# A nanobody against a KEOPS complex Pcc1-like subunit

Target, a Pcc1-like subunit from a Thermoprotei archaeon: MHKVELAIEIPERKLLKSLYQSLQAECKAPVDRSGRNIVTVRIVNKNLLISITSKNISNLRAVTNTYLYLIYAALSTLEAVNKY

Starting nanobody, the binder: QVQLVESGGGPVEAGGSLRLSCAASGRTFSRYSMAWFRQAPGKEREFLSVLSMKSSLTSIADSVKGRFTMSRDPAKITVYLQMNGLKPEDTAVYYCAADRLPYNIIITWDDIYYDWGQGTQVTVSS

Co-folded model of the target and the binder:
């Protein structure tokens, strides 16, 4: 089993909850529905914690990049709105 | 672009302590995280610890939790790895790495780290 953990600090409570809900929806309806990858998303304090586990390192890389991209896209959109 | 220089390795007796340093030079690190990895002979590279330079985010591997502590100098772009209770199985080359992830993100995946130091040898005698 191969594992990647990532964490992001989001002090803005509404943004943290919104991103959490979006990633939880992705975890429940993953691109790969074979069950070969296990993704968990949790909130601890102001931190969003994501754990990705897979038997296959290529799948691990693909899923990790997917979640990084989703996080970047969401944060970039909110920075454009909240730049004041 | 970024140069990373590790120091503080060397021989040490089992049960002893060492403090590794990694100094970064180059562009401002307000958006980066820095991590420690190690690689023992014949083994794959192992994640040890990561710390965000912009936030309070940090992570440490379960295998060294309670013995190793990562910290940073608030005045410099320098991170440290304090290693206590050293064991012969801690013998390895220790690497400092930096990523270029935007935002306050830390990650334990070595493929994401773009900049690497040349490593410092730690040898723990029994």
């Amino acid at each position: 089993m191969h594992k990647v953990e990532l964490a992001i600090e989001i002090p803005e409570r509404k943004l943290l909850k919104s991103l959490y809900q979006s990633l939880q929806a992705e975890c429940k309806a993953p691109v790969d529905r074979s069950g070969r990858n296990i993704v968990t998303v949790r909130i601890v304090n102001k931190n969003l914690l994501i754990s990705i586990t897979s038997k296959n390192i290529s799948n691990l890389r693909a899923v990790t990049n997917t979640y990084l991209y989703l996080i970047y896209a969401a944060l970039s959109t909110l920075e454009a709105v909240n730049k004041y | 672009q970024v140069q990373l220089v590790e120091s503080g390795g060397g021989p040490v007796e089992a049960g002893g302590s060492l403090r590794l340093s990694c100094a970064a030079s180059g562009r401002t690190f307000s958006r980066y995280s820095m991590a420690w990895f190690r690689q023992a002979p014949g083994k794959e590279r192992e994640f040890l610890s990561v710390l965000s330079m912009k936030s309070s985010l940090t992570s440490i591997a379960d295998s060294v939790k309670g013995r190793f502590t990562m910290s940073r100098d608030p005045a410099k772009i320098t991170v440290y790895l304090q290693m206590n209770g050293l064991k012969p199985e801690d013998t390895a080359v220790y690497y400092c790495a930096a990523d270029r992830l935007p935002y306050n993100i830390i990650i334990t995946w070595d493929d994401i780290y773009y900049d690497w130091g040349q490593g410092t040898q730690v040898t723990v005698s029994s």

The site combines a target strand, V4 to E9, with a helical face running from I57 to E79. The binder's CDR3 pairs its backbone with the strand and sets side chains against the helix, while CDR2 lies near target E9. Numbering is sequential along each chain, without an antibody scheme.

All structures and binding changes here are computed, with nothing measured at the bench. Each design is compared with the parent, the best design so far, and its substitutions carry forward only if it becomes the new parent.

## CDR1 and the CDR3 charge

Problem: What does R31->N in the binder's CDR1 do?

Solution: Predicted affinity is much higher, and this design becomes the parent. Neither residue holds a steady contact with the target. Binder Y103 gains a hydrogen bond to the backbone of target S76, but the contacts do not explain so large a change.

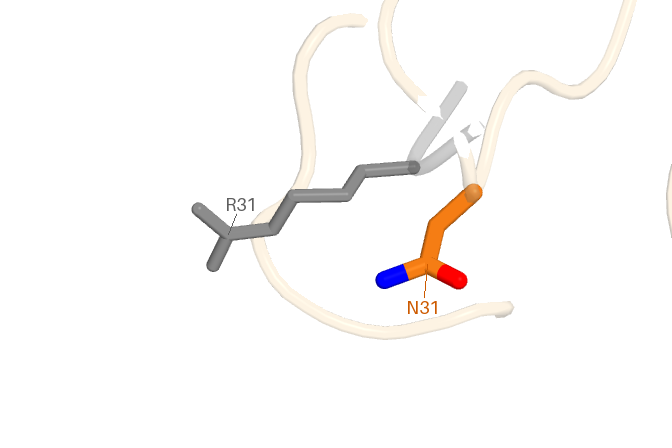
R31->N, with the old side chain gray and the new one orange; target residues, blue in other close-ups, are too distant to draw. Throughout, dashed lines are the polar contacts of just the one model drawn; the description keeps to bonds found in a majority of the models.

Problem: How does D111->E in CDR3 fare?

Solution: It raises predicted affinity and joins the parent. Both acids form a salt bridge with target R61. Glutamate's extra methylene may let it reach the arginine with less strain.

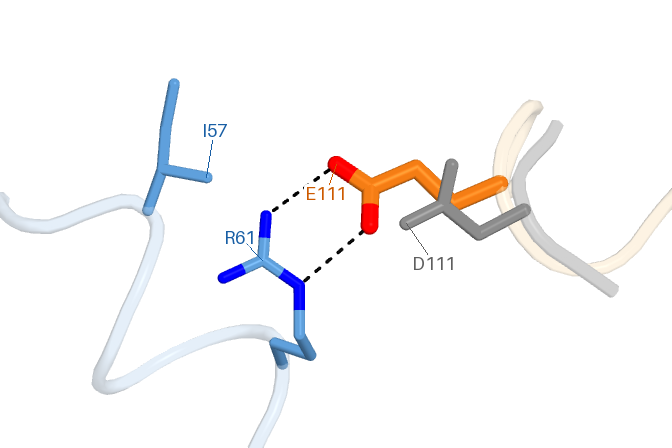
D111->E beside target I57 and R61.

## CDR3 between strand and helix

Problem: What follows from N104->R/I107->R?

Solution: Predicted affinity falls sharply, and the binder cannot be placed with confidence. In the parent, N104 only grazes target A7, I8 and E9, while I107 rests against target V4 and L6. A charge on that nonpolar patch is plausibly costly, but the two substitutions cannot be separated.

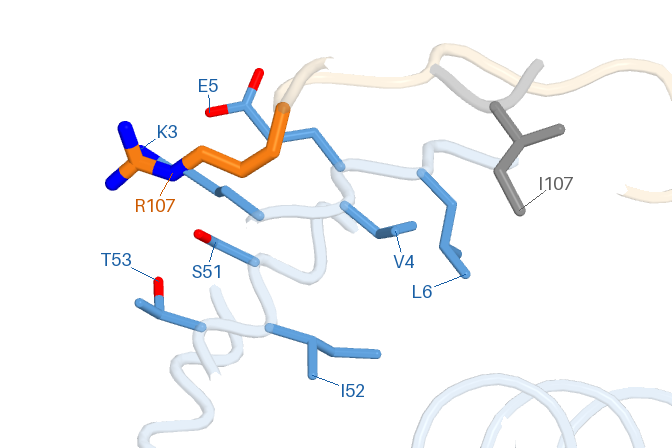
I107->R, overlaid on the parent's pose, near target V4, E5 and L6.

Problem: What happens with Y103->K?

Solution: Predicted affinity is lower. The tyrosine lies against target Y72 and L75 and hydrogen-bonds to target E79. Lysine keeps no steady contact despite that nearby acid, suggesting that a positive charge cannot replace the ring and hydroxyl.

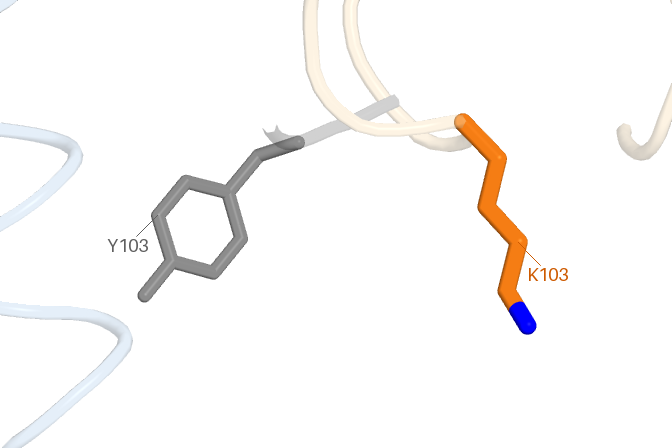
Y103->K, with the parent overlaid on the new pose and no target residue close enough to draw.

Problem: How does P102->K compare with the parent?

Solution: Predicted affinity is about the same, so the parent stays. Like proline, lysine leans on target Y72, and it adds a backbone hydrogen bond to that residue and a salt bridge with target E79. Exposure to water, or the loss of proline's rigidity, may offset these additions.

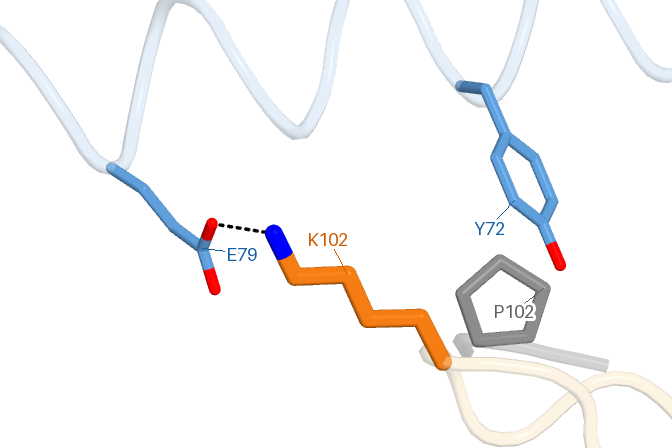
P102->K with target Y72 and E79.

## The helix around target R61

Problem: What is the effect of E111->V?

Solution: The design has lower predicted affinity. Short, uncharged valine loses the salt bridge with target R61 and finds no lasting replacement, which supports a role for an acid here.

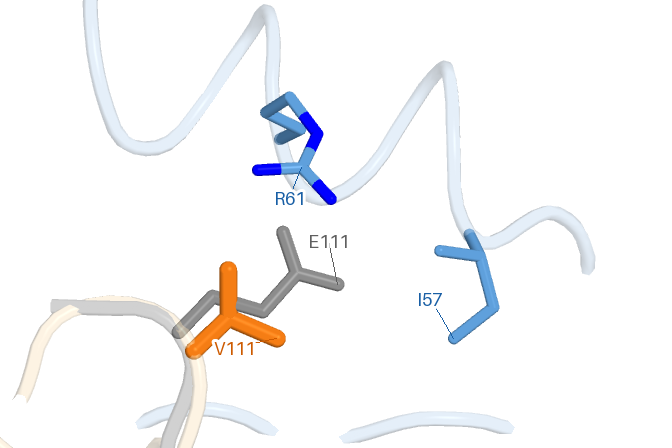
E111->V near target I57 and R61.

Problem: What does K54->S/W109->F do?

Solution: Predicted affinity hardly moves, and the parent is retained. Position 54, in CDR2, has no stable target contact with either residue. F109 keeps the tryptophan's contacts with target V4, R61 and T64 and adds I57 and L60, so this pocket appears to accept either aromatic ring.

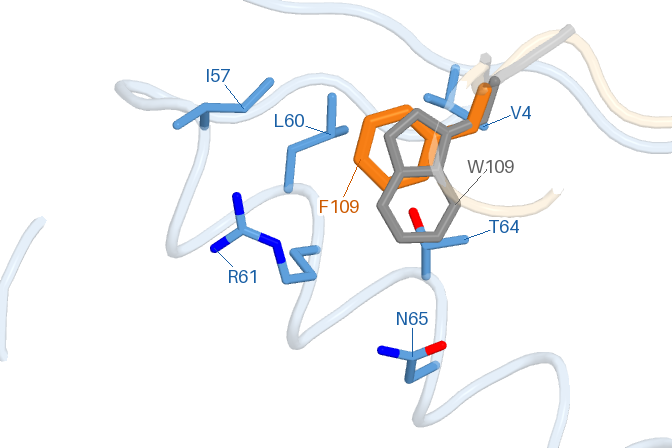
W109->F among target V4, I57, L60, R61 and T64.

## The helix around target Y72

Problem: How does S55->A/Y103->L fare?

Solution: Predicted affinity is much lower. In CDR2, A55 settles against target E9, which serine only brushes. L103 still touches target Y72 and L75 and adds I8, but cannot hydrogen-bond to target E79. That loss may matter, though S55->A could contribute too.

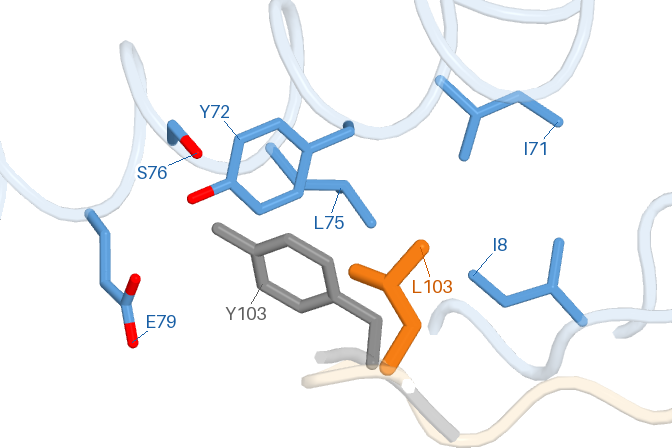
Y103->L with target I8, Y72, L75 and E79.

Problem: What follows from L101->D?

Solution: Predicted affinity drops steeply, and no reliable binding arrangement emerges. The leucine makes only a glancing contact with target Y72, which explains little. Aspartate may be costly to shield from water here, or may disturb the loop's shape.

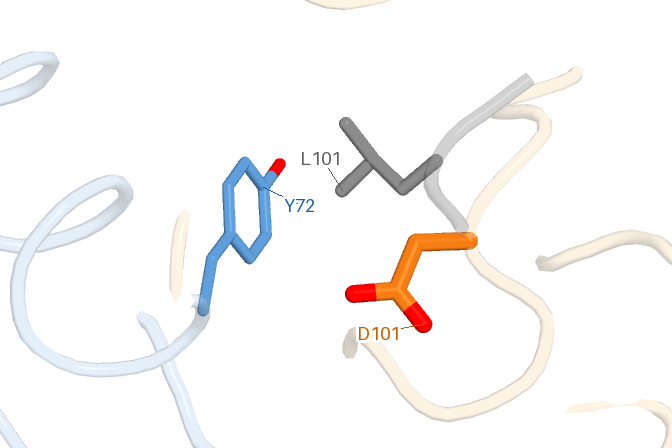
L101->D, overlaid on the parent's pose, beside target Y72.

Problem: What happens with P102->A?

Solution: This lowers predicted affinity. Alanine gains a backbone hydrogen bond to target Y72 but gives up the packing against it. Since proline and lysine both provide that packing, a methyl group is probably too small.

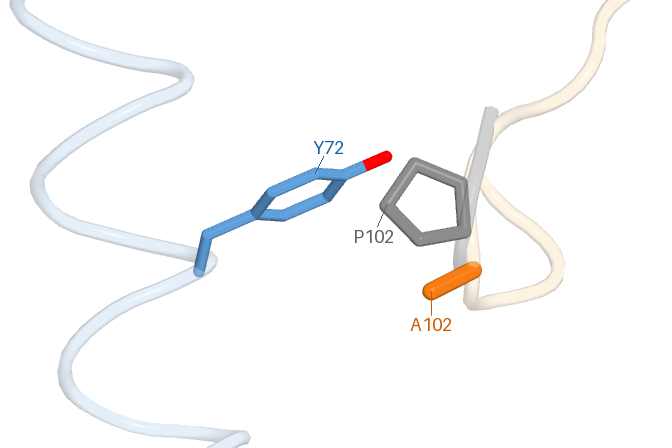
P102->A beside target Y72.

## Along the target strand

Problem: How does I107->L compare?

Solution: Predicted affinity is lower. Leucine keeps target L6 but trades target V4 for L68 on the helix. The two side chains are the same size, so shape is the likely cause: isoleucine branches next to the backbone, which also suits a strand.

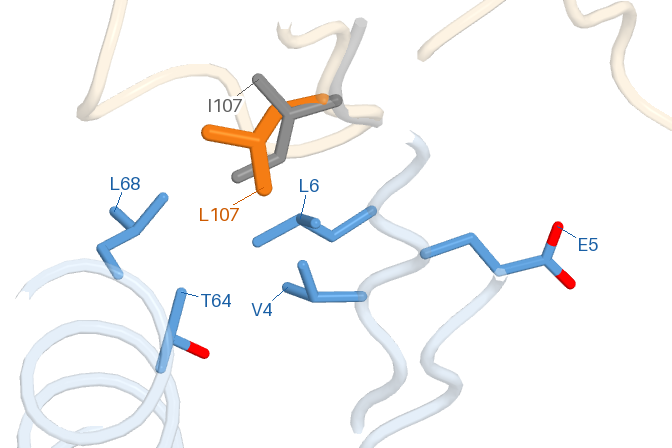
I107->L with target V4, L6 and L68.

Problem: What does T108->F/I112->M do?

Solution: The pair gives far lower predicted affinity and leaves the binder's placement uncertain. In the parent, T108 pairs backbone to backbone with target E5, makes a further hydrogen bond to its backbone and packs against it; I112 just skims target L68. Phenylalanine lacks a hydroxyl and may crowd the strand, but neither substitution is tested alone.

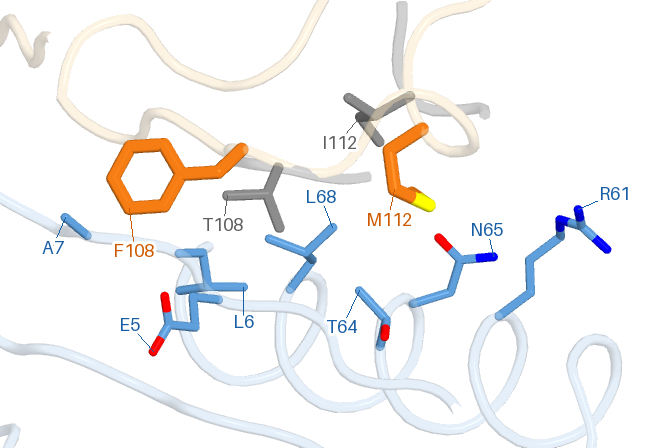
T108->F/I112->M with target E5, L6, T64, N65 and L68.

Problem: What is the effect of I106->L?

Solution: Predicted affinity declines. The backbone hydrogen bond with target A7 survives, but the packing against A7 goes, and a new hydrogen bond from binder S55 to target E9 does not make up for it. Isoleucine's branching again seems the better fit.

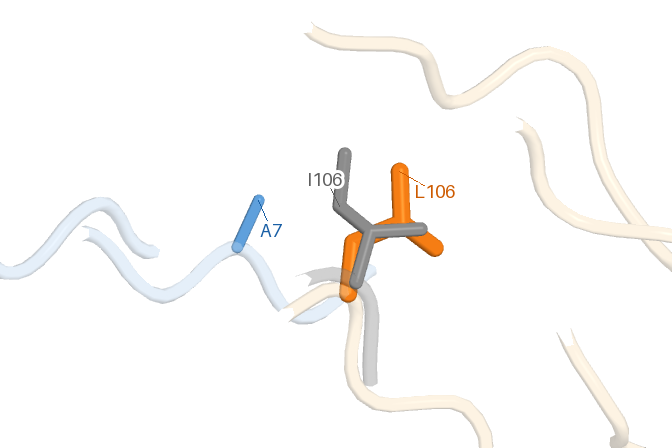
I106->L beside target A7.

## The helical face from target T64 to E79

Problem: How does L101->R fare?

Solution: Predicted affinity is lower. Arginine lies against target Y72 more fully than leucine, but binder P102 loses its own contact there. Taken with aspartate, this suggests that position 101 favors a nonpolar residue over either charge.

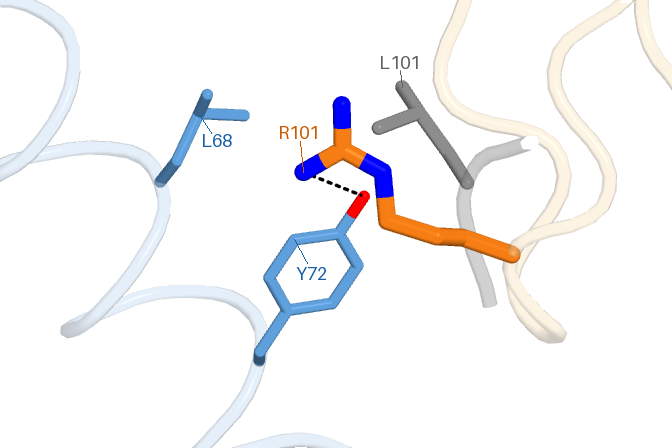
L101->R with target L68 and Y72.

Problem: What follows from P102->K/I112->F?

Solution: Predicted affinity is higher, and both substitutions enter the parent. K102 packs against target Y72 and bonds to it through the backbone. F112 covers target T64, N65 and L68, where isoleucine scarcely reaches L68, and binder L101 now meets L68 too. P102->K alone makes no predicted difference, so the ring's broader coverage probably supplies the gain, perhaps with help from the lysine.

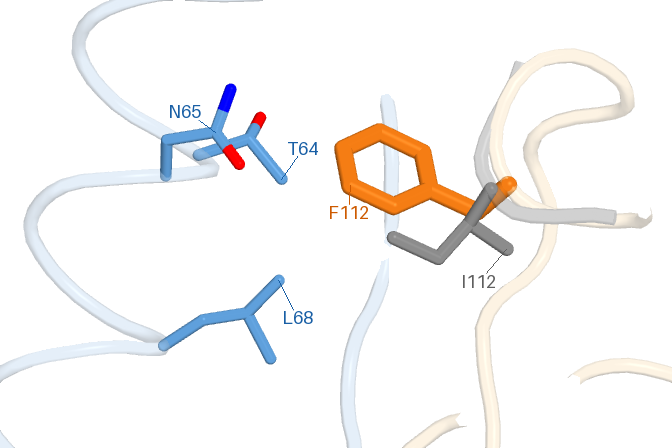
I112->F with target T64, N65 and L68.

Problem: What happens with Y103->P/T108->S?

Solution: The result is lower predicted affinity. S108 preserves all of threonine's contacts with target E5, whereas P103 loses the tyrosine's hold on target Y72, L75 and E79. Proline is the likelier cause, although the pair does not isolate it.

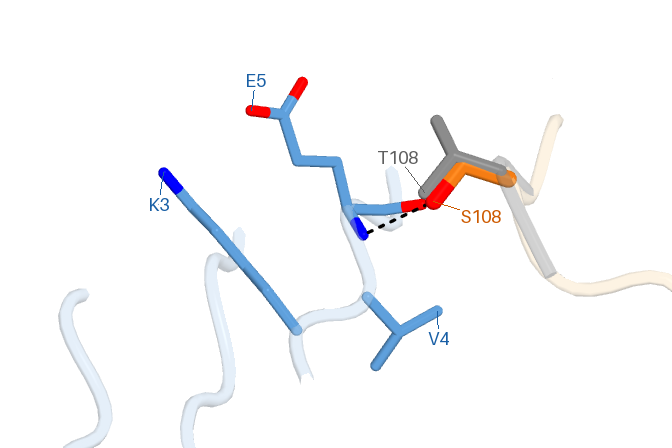
T108->S with target K3, V4 and E5.

Problem: What does Y103->V do?

Solution: Predicted affinity goes down. Valine touches target I8, Y72 and L75 but loses both the packing and the hydrogen bond with target E79. Every replacement tried here lacks that bond, so nonpolar contact alone appears insufficient.

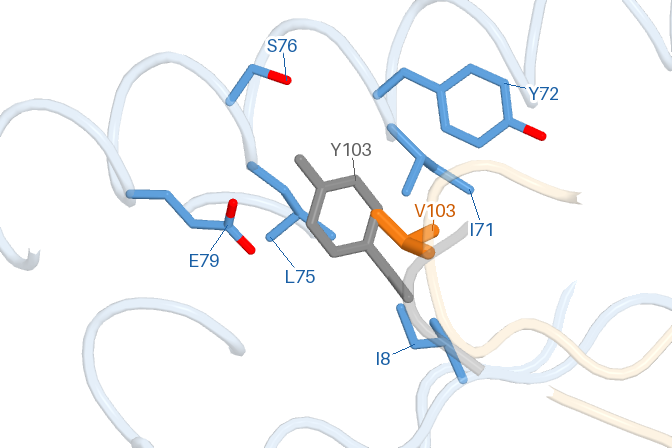
Y103->V with target I8, Y72, L75 and E79.

## Between target L6 and L68

Problem: How does I107->W compare?

Solution: Predicted affinity is far lower. Like leucine, tryptophan contacts target L6 and L68 and misses V4. Binder L101 also loses target L68, and K102 loses its backbone bond to target Y72 while gaining a salt bridge with E79. The bulky ring probably shifts the loop.

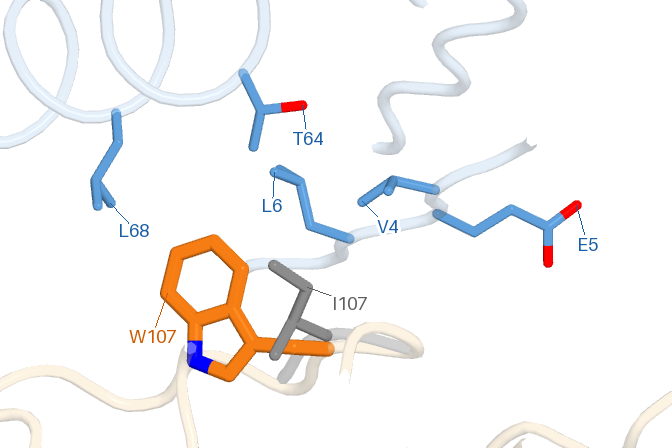
I107->W with target V4, L6 and L68.

## What this target wants from a binder

The best design carries R31->N/P102->K/D111->E/I112->F. Its predicted affinity is much higher than the starting nanobody's, and its modelled interface is confident.

Final sequence: QVQLVESGGGPVEAGGSLRLSCAASGRTFSNYSMAWFRQAPGKEREFLSVLSMKSSLTSIADSVKGRFTMSRDPAKITVYLQMNGLKPEDTAVYYCAADRLKYNIIITWDEFYYDWGQGTQVTVSS

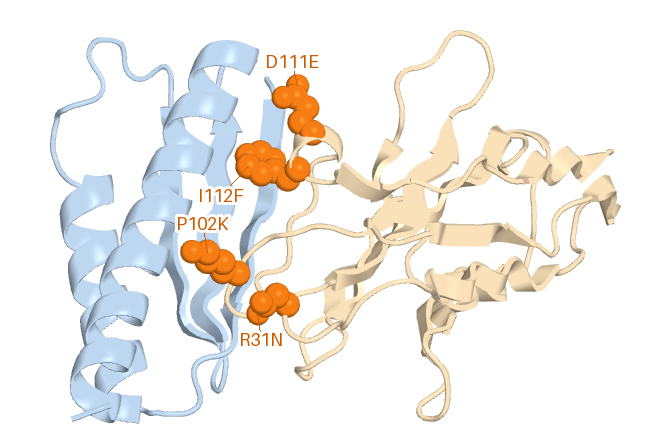
The final complex, with the target pale blue, the binder pale orange and side chains that differ from the start as orange spheres.

Along the strand, the predictions favor backbone pairing of binder 106 and 108 with target A7 and E5, isoleucine at 106 and 107, and threonine retained at 108. Binder L57, never varied, also covers target A7, I8, E9 and N47.

On the helix, they favor binder Y103 for target Y72, L75 and E79, an aromatic ring at 109, glutamate at 111 for target R61, and phenylalanine at 112 over target T64, N65 and L68. Binder 102 needs enough side chain to pack against target Y72. Asparagine is favored over arginine at binder 31, for reasons the contacts leave open.

The predictions argue against a charge at binder 101, alanine at 102, replacing Y103, leucine at 106 or 107, a bulky residue at 107, and removing the acid at 111.